The target was UPF0102 protein AB198_00040, from bacteria.

Target sequence: MYNKNFSKEPTEKQKIGQIGEDRACEYLEKNGYGVIERNYLKKWGEIDIVAKKASKIHFIEVKSVSRNLEDVTHVTKDTYNPEDNMHPWKLERLGRAVQSYLLDRNVPDEVEWQFDLVTVYIDMNKRLSRVEIMEDLVL

Starting antibody Fv, numbered sequentially along each chain (H: heavy, L: light; target residues unprefixed): VH: EVQLQQSGPELVKPGASVKISCKASGYIVRFYNMNWVKQSHGKNLEWIGLIDGSRGKTRYNQKFKGKATLTVDKSSRTAYMELLSLTSEDSAVYYCARQRLMNRYMDVWGAGTTVTVSS VL: DIQMTQTTSSLSASLGDRVTISCRASQDISNFLHWYQQKPDGTVNLLIFYASSLASGVPSRFSGSGSGTDYSLTISNLEQEDIATYFCQQGYSSTWTFGGGTKLEIK

The two are predicted to dock like this:
């Protein structure tokens, strides 16, 4: 049984996460994605955003980072393996949730899907954000 | 019953290439990656890389980039590994091993394919 | 790459014994530690995943423990079929690595 905590006041971390997810959805809609579902949640895992583009399903993890935005525009560092930008426990939870989603929604075998990471950099003082996407992670 | 059937032993000359196979049966391939693992001298295990059973997307151990190429034929449910520019250092037993997507371990292994590089 | 160390390369024990095989990681791997058994004929089986979870069909005399950098596989009530080489593997980083293996022999 899953019970959601009905706390009246979100923490700063929760506020940053909510802003990040909202900005991610705005970015996705602006870039030709159709957001199908947000916060698909199971006891064993979760998917932040499920979106569709060109008949492909995108399972999206949103990472929110609070920081000052300066003239340097590249804040996501290219890594040798892009998957290293995600904590392994989050990857495992995402994978369990994706399998559940594909079965629960009866997604046909021929429908392609991929994993994407959206990073939202948020400057709370200036009320600015920057969105970066790493597409088609192999997990 | 889940099965991974690997191709038979290979005896090859230095400088040549070899392509070995791993045929999957008994499970839904779209929920799994196929991994390849090298065992040298009956001892050391090295992860070579993986390929997504649905999309054919790969992830390699950097050590094996340029040495190994992973592919999959979805219609025959067969994964392939090609080894290039063989040397005696490539003589080993090569395993394919199934991994459920997002799991960080390999739950079913093939029986292994022995590759012997000799002049 | 994360280095995985099994300091005991071979181990000899009697039937019915309790044996413990150790595996150490060069950094914290957050329980992304798995154990495999390789039989003398080369057959490889998953025993333990995520440090302590028993794989399907594996006898309860096998157990895994540990956290952080230090992990152990324990075999209680050793049986003849347990003659094998045991490998640990980390799945924490994007490049997976194995320990050097511990060969278990029965006197």
């Amino acid at each position: 049984m899953y019970n959601k905590n009905f706390s009246k006041e979100p923490t700063e971390k929760q506020k940053i996460g909510q802003i990040g997810e909202d900005r991610a959805c705005e970015y996705l809609e602006k870039n030709g994605y159709g957001v199908i579902e947000r916060n698909y949640l199971k006891k064993w895992g979760e998917i932040d955003i499920v979106a569709k583009k060109a008949s492909k399903i995108h399972f999206i993890e949103v990472k929110s980072v609070s920081r000052n935005l300066e003239d340097v525009t590249h804040v996501t560092k290219d890594t040798y393996n892009p998957e290293d930008n995600m904590h392994p426990w989050k990857l495992e939870r995402l994978g369990r949730a994706v399998q559940s989603y594909l079965l629960d929604r009866n997604v046909p075998d021929e429908v392609e899907w991929q994993f994407d990471l959206v990073t939202v950099y948020i400057d709370m003082n200036k009320r600015l954000s920057r969105v970066e996407i790493m597409e088609d992670l192999v997990l | 019953e889940v099965q991974l059937q690997q191709s038979g032993p290979e005896l090859v000359k230095p400088g040549a290439s070899v392509k070995i196979s791993c045929k999957a049966s008994g499970y839904i391939v779209r929920f799994y990656n196929m991994n390849w693992v090298k065992q040298s001298h009956g001892k050391n295990l090295e992860w070579i890389g993986l390929i997504d059973g649905s999309r054919g997307k790969t992830r390699y151990n950097q050590k094996f980039k340029g040495k190994a190429t992973l592919t999959v034929d979805k219609s025959s449910r067969t994964a392939y590994m090609e080894l290039l520019s063989l040397t005696s250092e490539d003589s080993a037993v090569y395993y394919c091993a199934r991994q459920r997507l997002m799991n960080r371990y390999m739950d079913v292994w093939g029986a292994g394919t022995t590759v012997t590089v000799s002049s | 790459d994360i280095q995985m160390t099994q300091t005991t390369s071979s181990l000899s024990a009697s039937l019915g014994d309790r044996v413990t095989i150790s595996c150490r990681a060069s950094q914290d791997i957050s329980n992304f530690l798995h154990w495999y058994q390789q039989k003398p004929d080369g057959t490889v089986n998953l025993l333990i995943f995520y440090a302590s979870s028993l794989a399907s069909g594996v006898p309860s005399r096998f157990s895994g423990s540990g956290s952080g950098t230090d992990y152990s596989l324990t075999i209680s009530n050793l049986e003849q079929e347990d003659i094998a080489t045991y490998f640990c593997q980390q799945g924490y980083s994007s490049t997976w690595t194995f320990g050097g293996g511990t060969k278990l022999e029965i006197k």

All structures and binding outcomes here came from prediction, not measurement.

## Trial 1

The mutations were H:phenylalanine 31 to glutamate and L:serine 94 to asparagine. In CDR-H1, H:Phe31 had rested against helix residues Gln99, Leu102 and Leu103; in CDR-L3, L:Ser94 had hydrogen-bonded to Asn81 and Asp84. Compared with the starting design, the variant lost predicted affinity and was not kept. No reliable complex emerged, perhaps because a charge suited the leucines poorly.

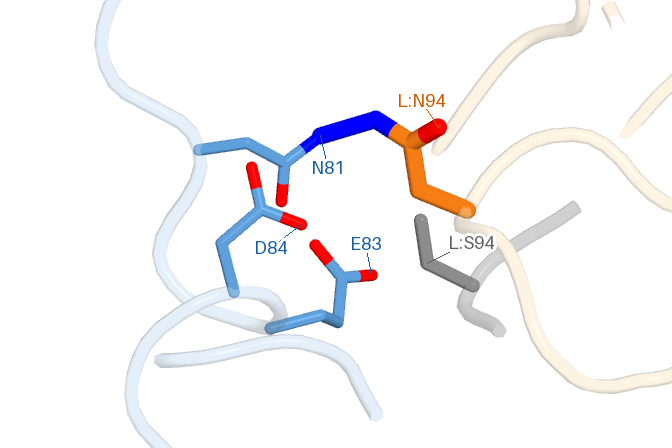
L:serine 94 to asparagine near Asn81, Glu83 and Asp84, with the old side chain gray, the new orange and target residues blue. Each close-up shows one of several predicted models, with close polar atoms joined by dashes; only those that persist from model to model count as bonds in the text.

## Trial 2

H:leucine 101 to phenylalanine (CDR-H3) accompanied L:phenylalanine 32 to tyrosine (CDR-L1). The former residue had touched Trp113, the latter Pro88 and Trp89. The pair strongly favored predicted binding and became the running best. H:Phe101 lay against Gly95 and Leu139, while L:Tyr32 kept Pro88 and hydrogen-bonded to Glu92 and the Trp89 backbone. Either the larger nonpolar surface or the added hydroxyl could have been responsible.

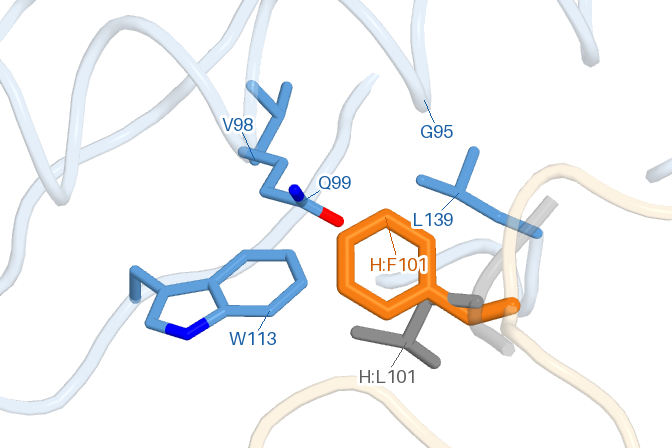
H:leucine 101 to phenylalanine near Gly95, Trp113 and Leu139.

## Trial 3

H:arginine 30 to threonine came with H:methionine 102 to leucine. H:Arg30 had touched Leu102, bonded to the Val107 backbone and formed a salt bridge with Asp109; H:Met102 had covered Glu92, Gly95, Arg96 and Gln99. The computed verdict was a large loss. The binder could not be placed confidently, possibly because threonine lacked the charge and reach for Asp109, or because leucine fitted the helix badly.

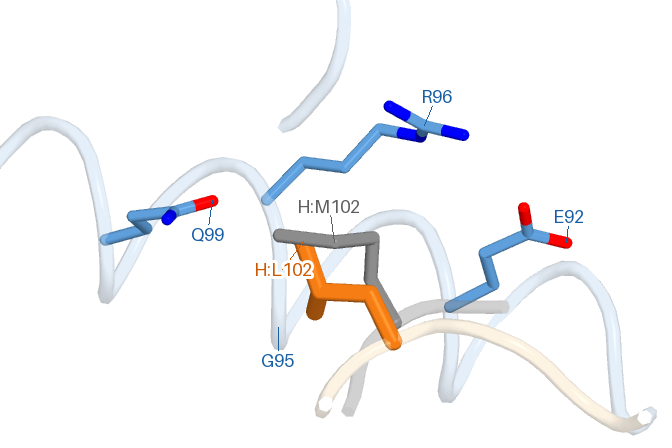
H:methionine 102 to leucine near Glu92, Gly95, Arg96 and Gln99.

## Trial 4

This trial combined H:phenylalanine 31 to isoleucine with H:arginine 55 to lysine. H:Phe31 had touched Gln99 and Leu103; in CDR-H2, H:Arg55 had lain against Trp113, paired with Asp136 and bonded to the Leu137 backbone. Binding was expected to be much weaker. The binder shifted, and H:Ile31 reached only Gln99. H:Lys55 kept the salt bridge and bonded to the Trp113 backbone instead. Reduced packing at either site may have mattered.

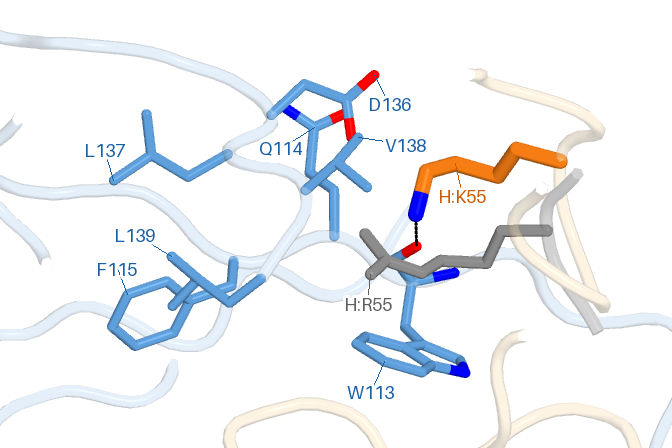
H:arginine 55 to lysine near Trp113, Asp136 and Leu137.

## Trial 5

H:methionine 102 to glutamate altered the residue over Gly95, and L:tyrosine 32 to methionine replaced the hydrogen-bond partner of Trp89 and Glu92. These produced essentially unaltered predicted binding, and the running best stayed. H:Glu102 kept most of the packing and hydrogen-bonded to Gln99, while L:Met32 touched Pro88 and Trp89. Both sites seemed tolerant, although opposing effects could have canceled.

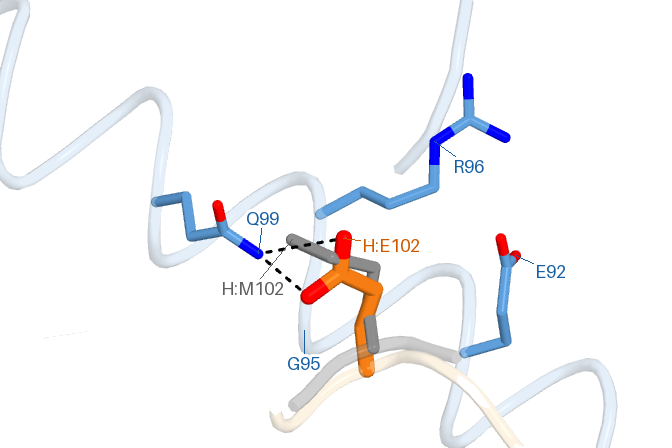
H:methionine 102 to glutamate near Glu92, Gly95, Arg96 and Gln99.

## Trial 6

The mutations were H:glycine 53 to valine, H:methionine 102 to phenylalanine and H:asparagine 103 to lysine. Of the old residues, only H:Met102 had made steady contact, along the helix from Glu92 to Gln99. With all three, binding was predicted to improve, giving a new running best. H:Phe102 covered the same patch, its ring plausibly suiting the flat surface at Gly95. H:Lys103 paired with Glu92 despite the like charge of nearby Arg96, and H:Val53 made no lasting contact. Their contributions could not be separated.

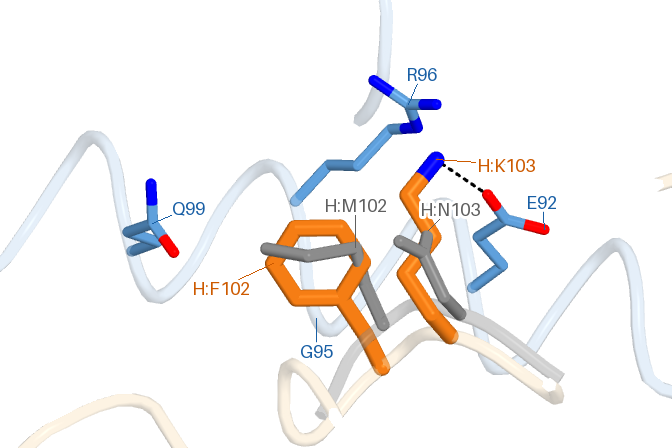
H:methionine 102 to phenylalanine and H:asparagine 103 to lysine near Glu92, Gly95, Arg96 and Gln99.

## Trial 7

H:phenylalanine 31 to isoleucine was paired with H:threonine 58 to methionine. The ring had covered Gln99, Leu102 and Leu103, whereas the threonine had only grazed Val138. Relative to the running best, modelled affinity fell. H:Met58 remained peripheral, and H:Ile31 merely brushed Gln99 and Leu102, suggesting that hydrophobicity without the ring's reach was insufficient.

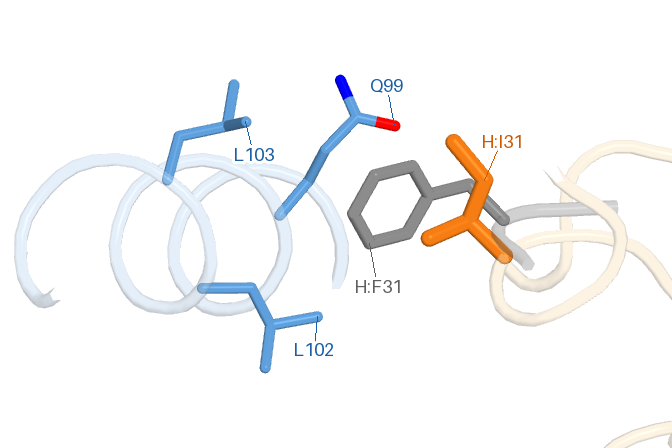
H:phenylalanine 31 to isoleucine near Gln99, Leu102 and Leu103.

## Trial 8

H:serine 54 to arginine changed a residue skimming Trp113, and H:phenylalanine 102 to histidine changed the ring over Gly95. Together they disfavored predicted binding. H:Arg54 gained a salt bridge to Glu112 and engaged Trp113, but H:Arg55 lost its packing there. H:His102 touched Gly95 and hydrogen-bonded to Gln99, leaving Glu92 and Arg96. The new polar bonds apparently did not repay the lost contacts.

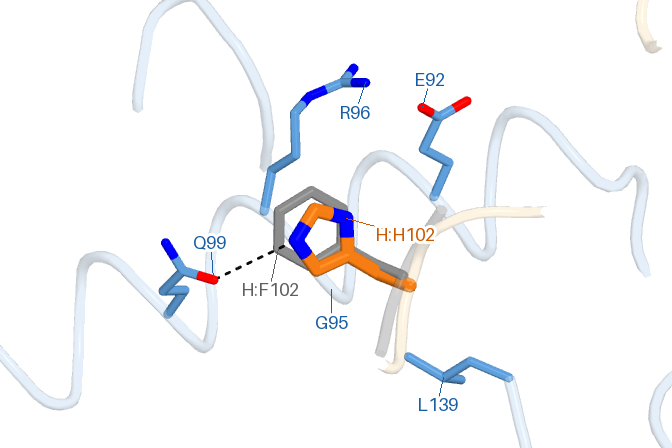
H:phenylalanine 102 to histidine near Glu92, Gly95, Arg96 and Gln99.

## Trial 9

The mutations were H:phenylalanine 31 to valine, H:phenylalanine 102 to tyrosine and L:tyrosine 32 to aspartate. These rings had engaged the helix around Leu103, Gly95 and Pro88, respectively. The predicted verdict was a large loss. H:Tyr102 preserved its packing and added a hydrogen bond to Gln99, but H:Val31 and L:Asp32 scarcely reached the target, making those shortened side chains the likelier causes.

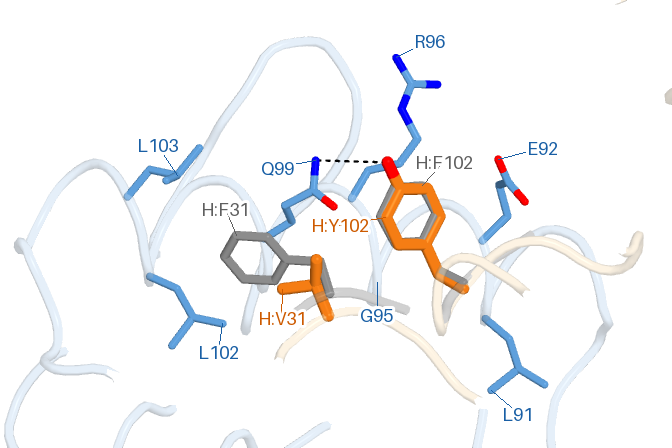
H:phenylalanine 102 to tyrosine and H:phenylalanine 31 to valine near Gly95, Gln99, Leu102 and Leu103.

## Trial 10

H:arginine 55 to serine came with H:phenylalanine 102 to leucine. The arginine had engaged Trp113, Phe115, Asp136 and Leu137, and the ring had spanned Glu92 to Gln99. There was reason to expect much weaker binding. No dependable complex was obtained, as with H:Leu102 in trial 3. Leucine's branching may have fitted poorly, though both trials also removed an arginine salt bridge.

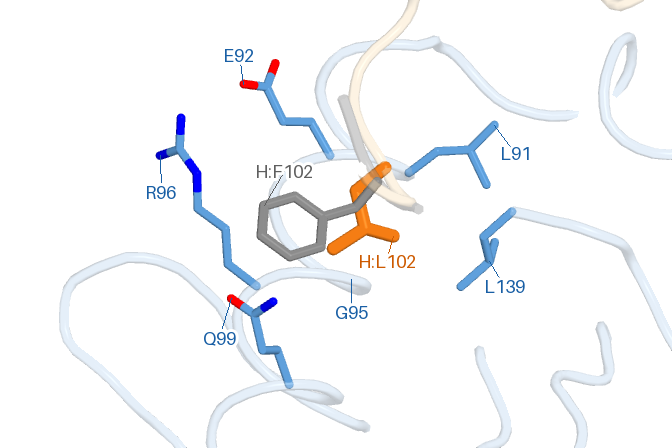
H:phenylalanine 102 to leucine near Glu92, Gly95, Arg96 and Gln99.

## Trial 11

H:arginine 55 to lysine altered the partner of Asp136, while L:tyrosine 50 to arginine replaced a CDR-L2 ring that touched and hydrogen-bonded to Glu92. The result was about the same predicted binding, so neither was kept. H:Lys55 retained its salt bridge, and L:Arg50 formed one with Glu92. Unless the latter masked a cost, lysine sufficed, pointing to H:Ile31 as the main liability in trial 4.

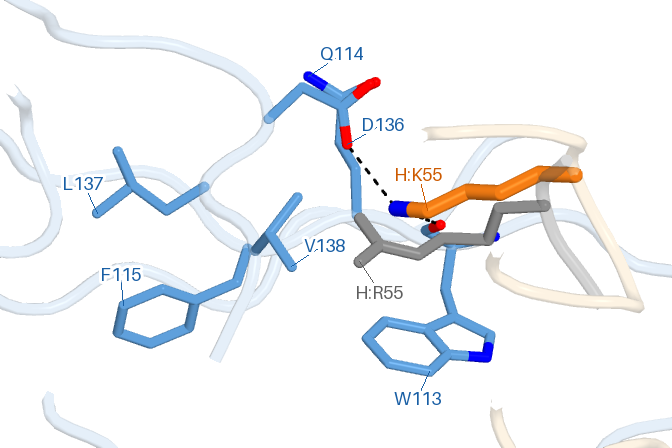
H:arginine 55 to lysine near Trp113, Phe115 and Asp136.

## Trial 12

H:leucine 50 to serine accompanied H:arginine 55 to glycine, both in CDR-H2. The leucine had brushed Val138, and the arginine had linked Trp113 and Phe115 with Asp136. These mutations would probably have compromised binding, according to the prediction. Neither new residue held a contact, and H:Phe101 lost Phe115 and Leu139. Removing the arginine likely cost both charge pairing and neighboring packing.

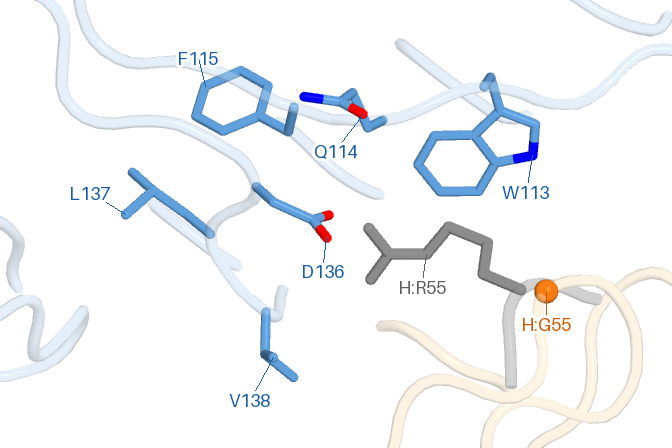
H:arginine 55 to glycine near Trp113, Phe115 and Asp136.

## Trial 13

The mutations were H:phenylalanine 31 to proline, H:leucine 50 to isoleucine and H:arginine 55 to proline. The old residues had respectively covered Leu102 and Leu103, skimmed Val138 and paired with Asp136. Against the running best, computed affinity dropped sharply. H:Ile50 packed against Val138, but H:Pro31 lost contact and H:Pro55 touched Asp136 without a salt bridge. The prolines may also have distorted their loops.

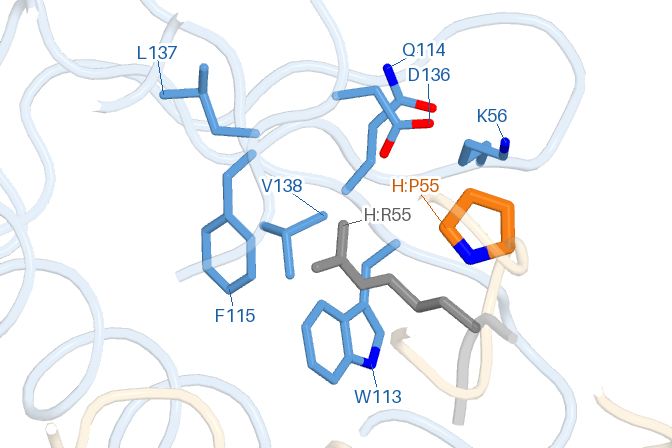
H:arginine 55 to proline near Trp113, Asp136 and Leu137.

## Trial 14

H:isoleucine 28 to threonine (CDR-H1) joined L:tryptophan 96 to arginine (CDR-L3). Neither old residue had touched the target consistently. The pair favored predicted binding and became the running best. The new residues made no steady contact either, but H:Arg59 gained bonds to Asn81 and Glu83 and H:Leu50 settled against Val138, while H:Lys103 lost its salt bridge. The effect was presumably indirect, and the contacts did not reveal how it arose.

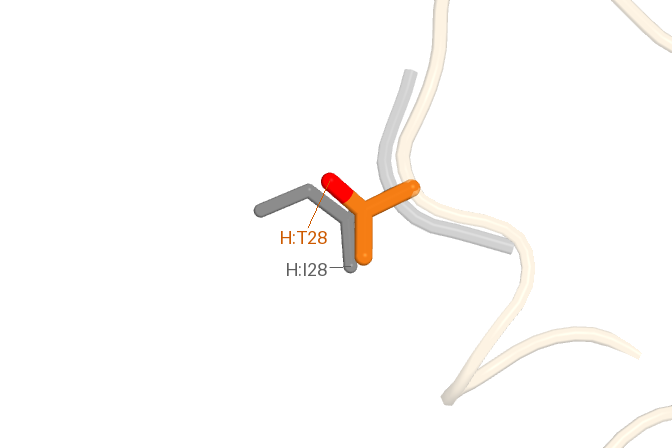
H:isoleucine 28 to threonine, with no target residue close enough to draw.

## Trial 15

The mutations were H:phenylalanine 31 to tyrosine, H:arginine 100 to glycine and H:phenylalanine 101 to tyrosine. H:Phe31 had covered Gln99, Leu102 and Leu103, H:Arg100 had hydrogen-bonded to Gln99, and H:Phe101 had nestled among Gly95, Gln99, Trp113, Phe115 and Leu139. The modelled verdict was a large loss. H:Tyr31 lost Leu103, H:Gly100 lost contact, and H:Tyr101 kept only Leu139. A hydroxyl may have suited that largely nonpolar pocket poorly, or glycine may have loosened CDR-H3.

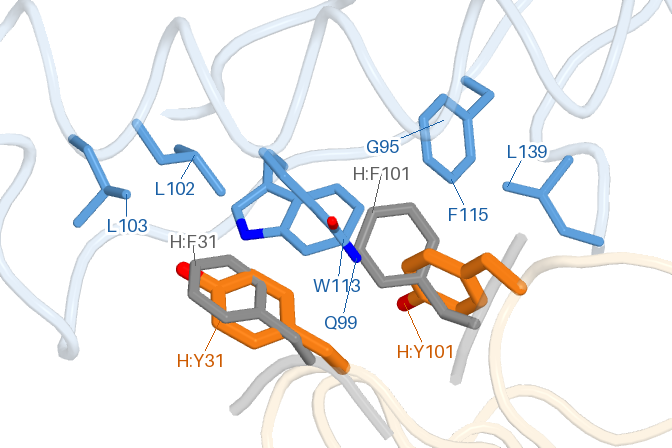
H:phenylalanine 101 to tyrosine and H:phenylalanine 31 to tyrosine near Leu103, Trp113, Phe115 and Leu139.

## The resulting design

The best design came from trial 14 and carried the mutations of trials 2, 6 and 14. It was predicted to bind far better than the start, with a confidently modelled interface.

Final sequence: VH: EVQLQQSGPELVKPGASVKISCKASGYTVRFYNMNWVKQSHGKNLEWIGLIDVSRGKTRYNQKFKGKATLTVDKSSRTAYMELLSLTSEDSAVYYCARQRFFKRYMDVWGAGTTVTVSS VL: DIQMTQTTSSLSASLGDRVTISCRASQDISNYLHWYQQKPDGTVNLLIFYASSLASGVPSRFSGSGSGTDYSLTISNLEQEDIATYFCQQGYSSTRTFGGGTKLEIK

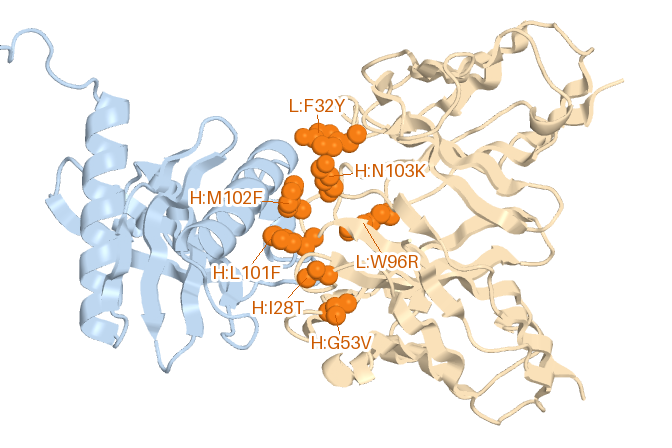
The whole final complex, with the target pale blue, the binder pale orange and side chains differing from the start as orange spheres.

## What the target wanted

The predictions favored aromatic packing along the target helix: H:Phe31 on Leu102 and Leu103, H:Phe101 between Gly95 and the Trp113–Phe115 strand, H:Phe102 over Gly95, and L:Tyr32 at Pro88 and Trp89. Around this core they favored long, positive side chains facing acidic residues: H:Arg30 at Asp109, H:Arg55 and H:Lys57 at Asp136, and H:Arg59 at Glu83. Hydrogen bonds from H:Arg100 to Gln99, L:Tyr50 to Glu92 and L:Ser94 to Asn81 and Asp84 completed the interface.

The predictions disfavored every variant that replaced H:Phe31, removed the charge at H:30 or H:55, or placed leucine or histidine at H:102. Because mutations always came in groups, these preferences remained inferences, firmest where they recurred, as for H:Phe31 and a positive charge at H:55.